A nanobody against this site on the anti-sigma factor antagonist of Streptomyces has to cover a largely helical surface where small residues and nonpolar side chains lie among arginines and aspartates. It must bury the nonpolar parts without leaving nearby charges or backbone groups short of partners. The structures and outcomes described here are all predicted by computation, and none has been measured in an experiment.

Target sequence: MSPSYAHAHTYRTRTCTVVEFHGEVDLDGIVEIGRQLDLATAPAAPAVVIDLSPATFVDCSGLSLLCRARRRVGERGGRLRLVCADRRVLRTLRASGLIDAFAPVPTVGEALGGLGPES

Starting nanobody, numbered sequentially along the chain: QVQLQESGGGLVQAGGSLRLSCAASGNISNIFLMGWYRQAPGKEREFVAGIVIGDLITYADSVKGRFTISRDNAKNTVYLQMNSLKPEDTAVYYCAVLFPGTTDVGESGLYWGQGTQVTVSS

Co-folded model of the target and the binder:
């Protein structure tokens, strides 16, 4: 397996769980990332940030993971933010009608600010 | 390997309604998104409404509250109910599907129907 193998890196802040996507996120790589997203979204009222910044690209199979996470968070009364500045991914989100559903911000700092104690 | 047939377009007065249908055939069991796009003369094609995997429904801001997308899985058909139509809704409306393996949705990632003209007069 190459260093670009898709994987997730998960860490916690005081207010939320951040799940970073790494590598080339496609059909071959979504199982482990999906597992970590399911863990992050399992608690009641989960506060989750999905950070796409470390990924080298994300196809629509990877975006399906975002949709699953969003559904799980919504079912549990939680909050979800998306970090993405990659023009290709943003173009895909816009063309898929998902840009407003995720309202992506360019940095983790902005995402964490939106999930403060008031969120 | 997906075929899309739109119907239901036409001429309607402002404030009126139309219902578009898109029947899909071929290999449609693994679709990321099925939805509606439109292109007005001289403008780029834009997203209108879609049903994404996991039953997430999304709308463009310009149509939210006026348009409703729905699906009949038994008939492999999506519908767009368009109410309170305005002259700026005039466009060719395209049905489209997007598959999970798509990495860049430029021209190669979407399968398009032939389109149906909607004209809203004042």
């Amino acid at each position: 397996m190459s260093p670009s193998y898709a994987h997730a890196h998960t860490y916690r802040t005081r207010t939320c769980t951040v799940v970073e996507f790494h590598g080339e996120v496609d059909l071959d790589g979504i199982v482990e990332i999906g597992r970590q997203l399911d863990l992050a979204t399992a608690p009641a009222a989960p506060a989750v940030v999905i950070d796409l910044s470390p990924a080298t690209f994300v196809d629509c199979s990877g975006l399906s993971l975002l949709c699953r996470a969003r559904r799980r968070v919504g079912e549990r009364g939680g909050r979800l933010r998306l970090v993405c500045a990659d023009r290709r991914v943003l173009r895909t989100l816009r063309a898929s009608g998902l840009i407003d559903a995720f309202a992506p911000v360019p940095t983790v700092g902005e995402a964490l600010g939106g999930l403060g104690p008031e969120s | 390997q997906v075929q899309l047939q739109e119907s239901g377009g036409g001429l309607v007065q402002a404030g009126g309604s139309l219902r578009l249908s898109c029947a899909a055939s071929g290999n449609i069991s693994n679709i990321f998104l099925m939805g509606w796009y439109r292109q007005a003369p001289g403008k780029e094609r834009e997203f209108v409404a879609g049903i994404v995997i996991g039953d997430l429904i999304t709308y463009a801001d310009s149509v939210k509250g006026r348009f409703t997308i729905s699906r009949d899985n038994a008939k492999n058909t999506v519908y767009l109910q368009m109410n309170s139509l305005k002259p700026e809704d005039t466009a060719v409306y395209y049905c489209a599907v997007l598959f999970p393996g798509t990495t860049d949705v430029g021209e190669s990632g979407l399968y398009w129907g032939q389109g149906t003209q909607v004209t809203v007069s004042s």

In the starting model, the binder's CDR1 and CDR2 lie against target C60, L63, S64 and the stretch from S96 to L98, while framework residues Y37 and F47 meet target A95 to G97. CDR3 runs from target F57 to S61 across to the helix carrying R91, T92 and A95. Substitutions are all in the binder, and each variant is compared with its parent, the best design up to that point.

I53V, in CDR2, scores above the starting design. Valine packs against target S64 as isoleucine does, and framework F47 picks up a contact with target A95. The side chain stays nonpolar and branched but is one carbon smaller, which may let the binder settle a little differently. The variant becomes the parent.

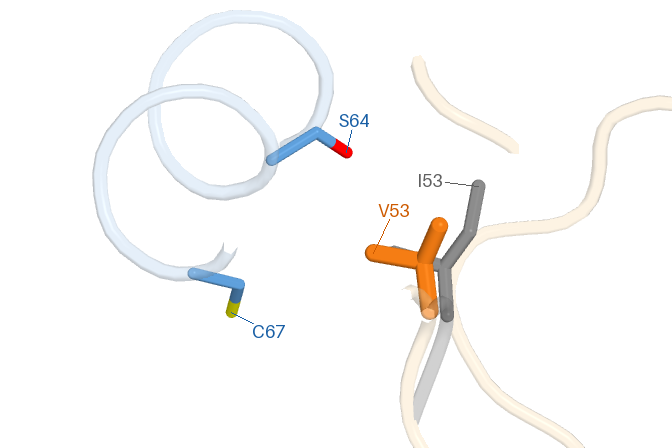
I53V beside target S64 and C67, with the old side chain in gray, the new one in orange and target residues in blue. Only one of the repeated predictions is pictured each time, with dashes for its possible hydrogen bonds; the text goes by what most predictions agree on, which may be fewer bonds.

T58M, also in CDR2, comes out far behind in the prediction. In the parent, T58 hydrogen-bonds to the backbone of target S96 and rests against G97. Methionine is longer and has no hydroxyl, so it probably suits this close approach to the target backbone poorly. The variant has no reliable modelled pose, so its own contacts cannot be read.

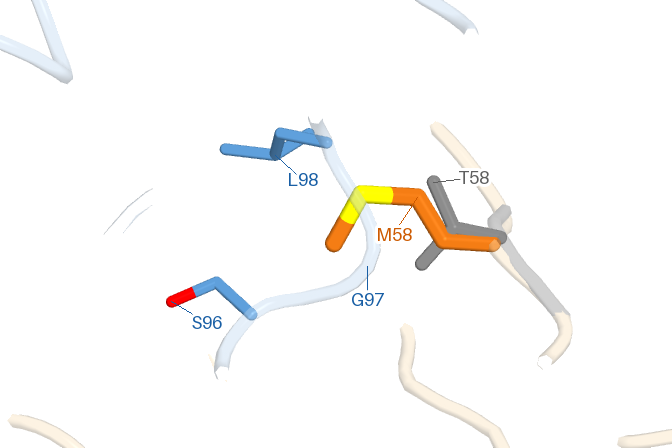
T58M laid onto the parent's pose, with target S96, G97 and L98.

T102L, in CDR3, is far inferior by the score. The parent's T102 makes a main-chain hydrogen bond with the backbone of target C60, and the variant cannot be placed with confidence. Leucine could in principle make the same bond, so the cause may lie in its bulk or in a changed loop shape.

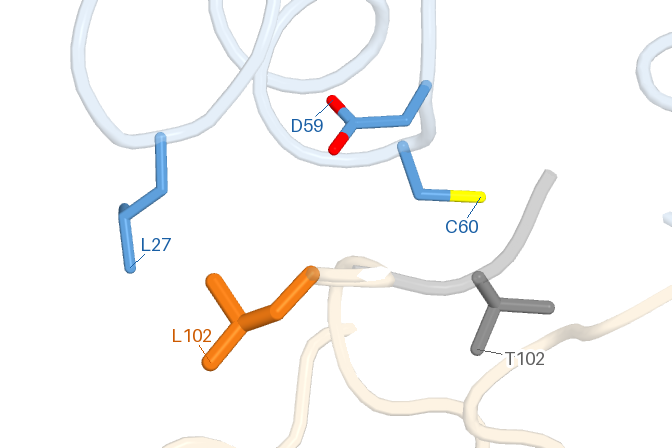
T102L superimposed on the parent's pose, near target L27, D59 and C60.

With L56Q in CDR2, the score falls far below the parent's. Binder L56 lies against target L98, whereas the glutamine variant has no dependable pose. A polar amide beside that nonpolar side chain may be costly, since it would give up water without finding a hydrogen-bond partner.

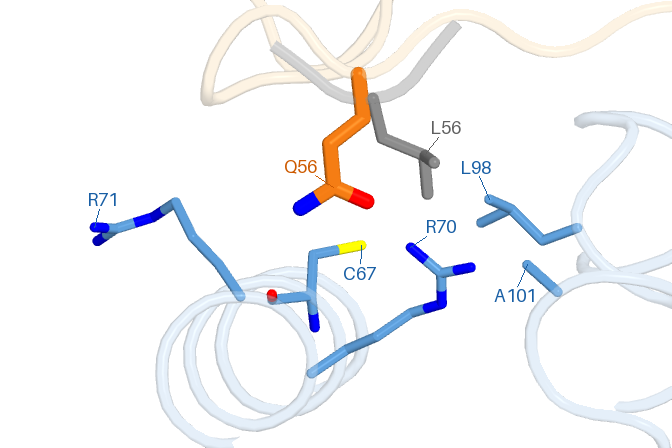
L56Q laid onto the parent's pose, with target C67, R70, R71, L98 and A101.

F32D, in CDR1, scores far below the parent. The phenyl ring of F32 covers a mostly nonpolar patch formed by target C60, L63, S64 and L98. Aspartate would remove that cover and put a charge in its place, a likely reason why no trustworthy complex emerges.

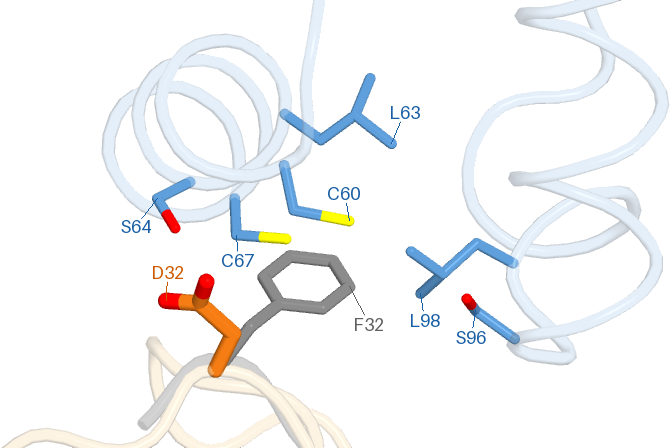
F32D placed on the parent's pose, among target C60, L63, S64, C67, S96 and L98.

G101L, in CDR3, ends up far behind the parent. G101 only grazes target D59, and the way the leucine variant binds is left unresolved. Leucine offers nothing to a carboxylate and restricts the backbone more than glycine does, but the contacts do not establish the cause.

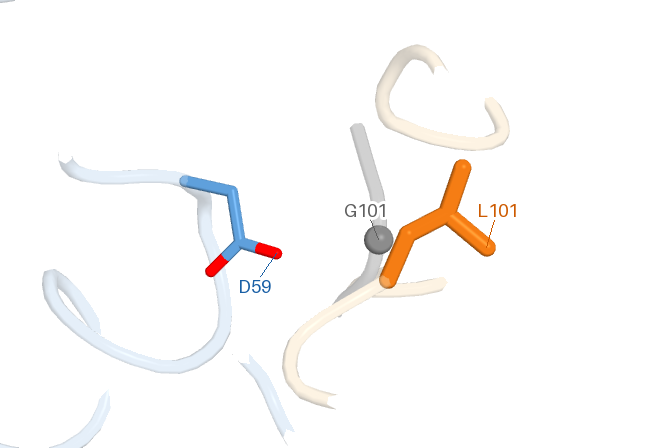
G101L overlaid on the parent's pose, next to target D59.

F32L is far inferior to the parent by the score. Leucine keeps the nonpolar character of the ring that lies on target C60, L63, S64 and L98, yet this variant also lacks a reliable pose. Taken with F32D, this suggests that the patch needs the breadth and flat shape of phenylalanine as well as its hydrophobicity.

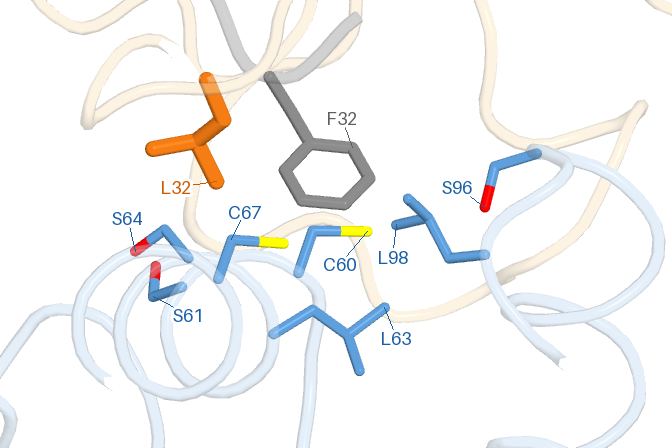
F32L with target C60, S61, L63, S64, C67, S96 and L98.

T58G scores far below the parent. Glycine leaves no side chain to bond with the backbone of target S96 or to lie against G97, and the model finds no convincing placement. Excess bulk therefore cannot be the only problem at this position.

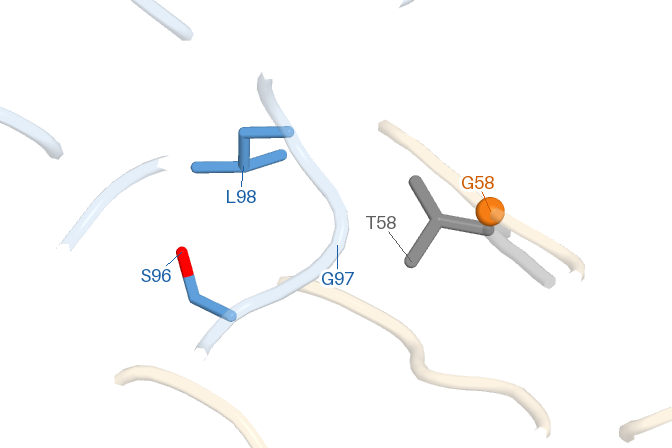
T58G beside target S96, G97 and L98.

L33T, in CDR1, comes out far behind in the prediction. The parent's L33 presses against target S96, while the threonine variant's pose is uncertain. A hydroxyl might seem a good match for serine, but the shorter, more polar side chain probably fails to fill the space that leucine occupies.

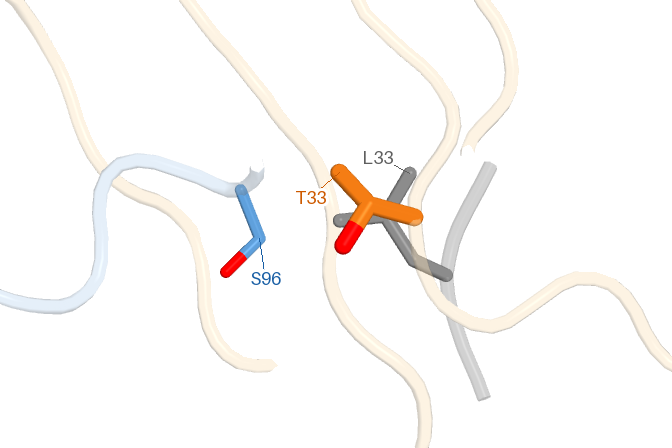
L33T next to target S96.

For T58Y, the score is far below the parent's. Tyrosine has a hydroxyl, but carries it at the end of a large ring, probably too far out to replace threonine's bond to the backbone of target S96. No credible pose is obtained.

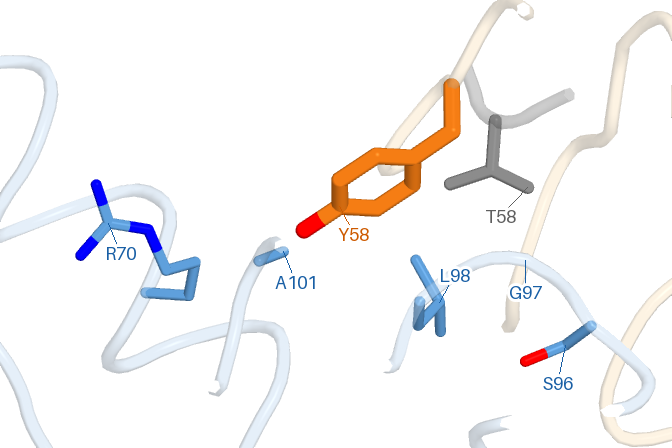
T58Y with target R70, S96, G97, L98 and A101.

T58L is far inferior by the score. Leucine might pack on target G97, but its side chain cannot bond to S96, and the complex is again poorly defined. With methionine, glycine, tyrosine and leucine all far behind, the likeliest reading is that this spot suits threonine's combination of compact branching and a hydroxyl near the main chain.

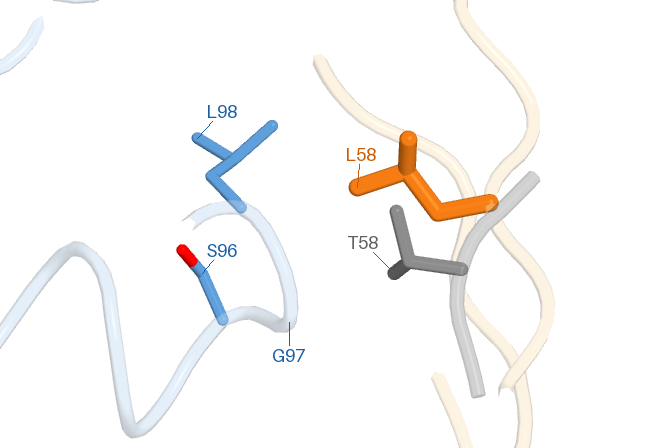
T58L alongside target S96, G97 and L98.

P100L, in CDR3, comes out far ahead in the prediction. Like proline, leucine makes backbone-to-backbone hydrogen bonds with target C60 and S61 and packs on S61, so the differences in contact lie elsewhere. Binder V52 and L56 gain packing on target C67, and V105 on R91, while F47 leaves A95 and T103 loses a backbone hydrogen bond to T92. Removing the proline ring may free the loop enough for the whole binder to seat better. The parent now carries I53V+P100L.

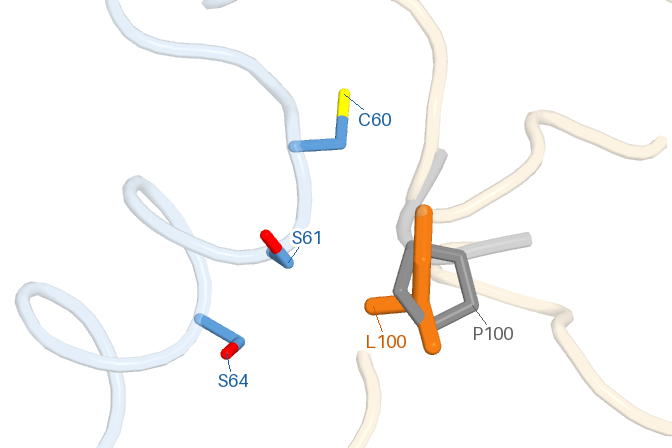
P100L with target C60, S61 and S64.

G101R scores about level with this parent. Where glycine only brushes target D59, arginine reaches out to pack on L27 and form a salt bridge with D28. The cost of desolvating and ordering a long charged side chain may cancel those gains. The position can evidently hold a large residue, so size alone is unlikely to explain G101L, although that variant had a different parent. Glycine is kept.

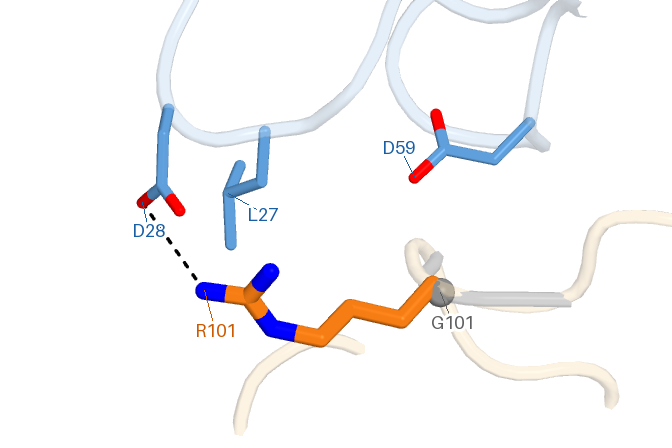
G101R with target L27, D28 and D59.

L110R, in CDR3, falls far behind the parent. Both leucine and arginine make only glancing contact with target A95. Elsewhere, binder L100 adds a backbone hydrogen bond to target S61, but G54 loses one to R71 and D104 no longer packs on R88. The effect seems indirect: leucine may support the CDR3 loop, or a positive charge may be unwelcome near the target's arginine-bearing helix.

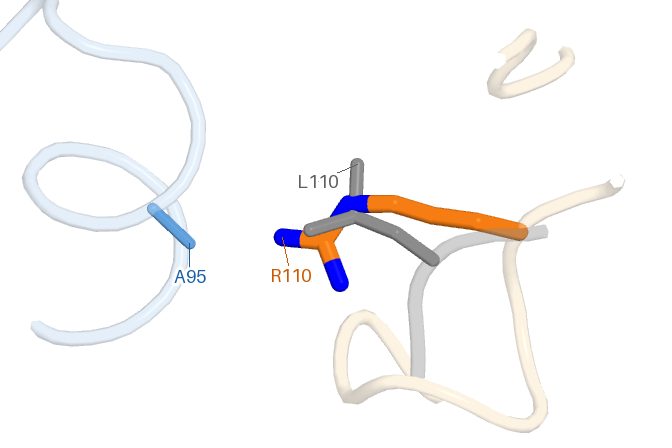
L110R near target A95.

L56G makes essentially no difference to the score. In this parent L56 packs on target C67, and glycine gives that up, leaving only a faint touch on R71. The leucine's packing thus appears dispensable here. L56Q may have suffered more from adding a polar group than from removing leucine, though the two variants have different parents. Leucine stays.

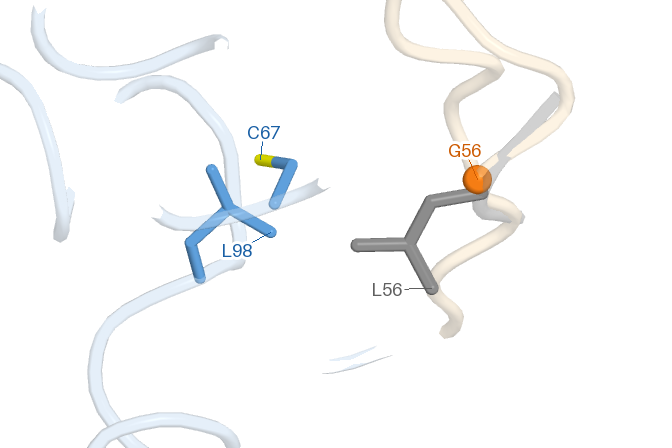
L56G with target C67 and L98.

L110K scores far below the parent. Leucine's marginal contact with target A95 gives way to no lasting contact at all. Binder Y37 also loses its packing on A95, L100 its backbone bond with C60, and D104 its packing on R88. Lysine and arginine both disturb contacts away from position 110, which supports the inference that a long cationic side chain here unsettles the loop or its placement.

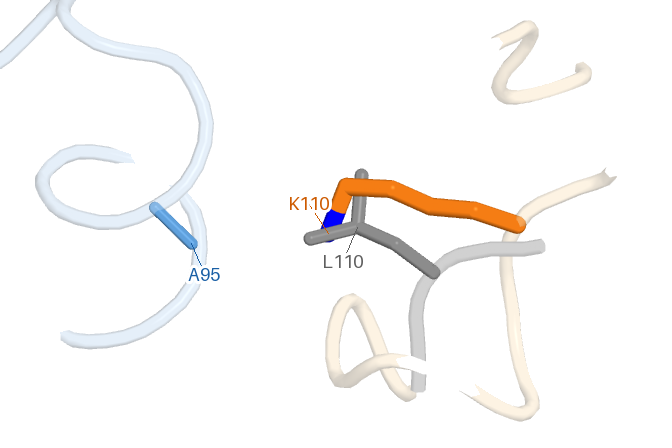
L110K near target A95.

V105P, in CDR3, is inferior by the score. Valine packs on target R91, T92 and A95, whereas proline keeps T92 and A95 but loses R91. Binder T103 regains its backbone hydrogen bond to T92, which is apparently not enough to compensate. Proline probably covers this helix face less well, and it also constrains the loop.

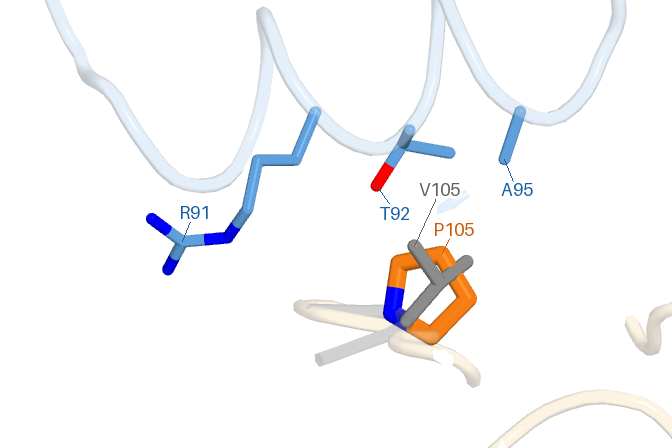
V105P against target R91, T92 and A95.

T103I, in CDR3, comes out ahead of the parent. Threonine packs on target F57, and isoleucine packs on both F57 and D59. Binder L56 also regains target L98, while Y37 loses its packing on A95. Isoleucine keeps threonine's branching but replaces the hydroxyl with more hydrocarbon, which plausibly makes a better partner for the aromatic ring. The substitution is carried forward.

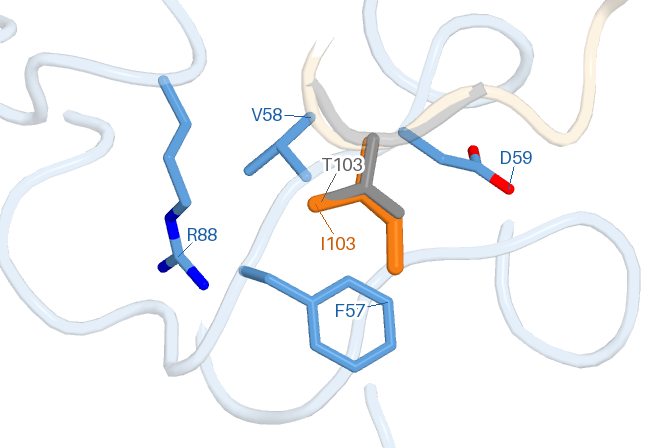
T103I with target F57, V58, D59 and R88.

The best design overall is I53V+P100L+T103I, which scores far above the starting nanobody and has a confidently predicted interface.

Final sequence: QVQLQESGGGLVQAGGSLRLSCAASGNISNIFLMGWYRQAPGKEREFVAGIVVGDLITYADSVKGRFTISRDNAKNTVYLQMNSLKPEDTAVYYCAVLFLGTIDVGESGLYWGQGTQVTVSS

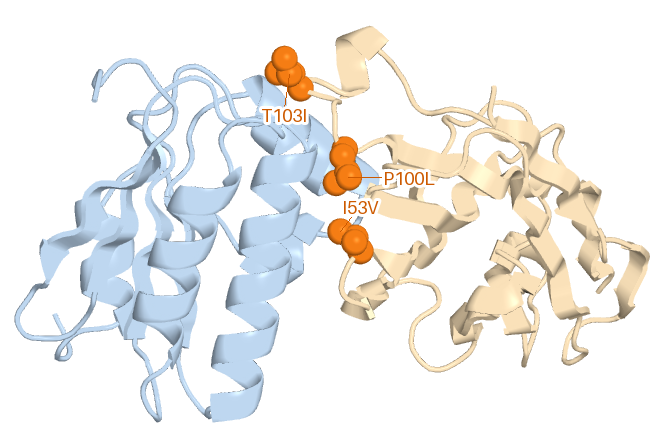
The whole final complex, with the target in pale blue, the binder in pale orange and the side chains that differ from the start as orange spheres.

Against this target, the predictions favor nonpolar cover for the patch made by C60, L63, S64, C67 and L98. Binder F32 supplies a broad aromatic ring there, flanked by V52, the compact V53 and the more dispensable L56. Along target A95 to G97, they favor leucine at binder position 33 and threonine at 58, although the T58 hydrogen bond is not present in every model, including the final one. Framework Y37 and F47 also meet this stretch but were not varied.

In CDR3, the favored arrangement pairs the backbone of binder positions 100 and 102 with target C60 and S61, using leucine at 100 and threonine at 102. Branched nonpolar side chains do best at 103, against target F57, and at 105, against the R91 to A95 helix face. Binder D104, also not varied, forms a salt bridge with target R91.

The predictions argue against a smaller or charged residue at binder position 32, threonine at 33, glutamine at 56, a bulkier side chain or none at 58, leucine at 101 or 102, proline at 105 and a positive charge at 110. They also show that an added salt bridge, such as that from position 101, need not improve a design, and that a residue which hardly meets the target can still matter greatly to predicted binding.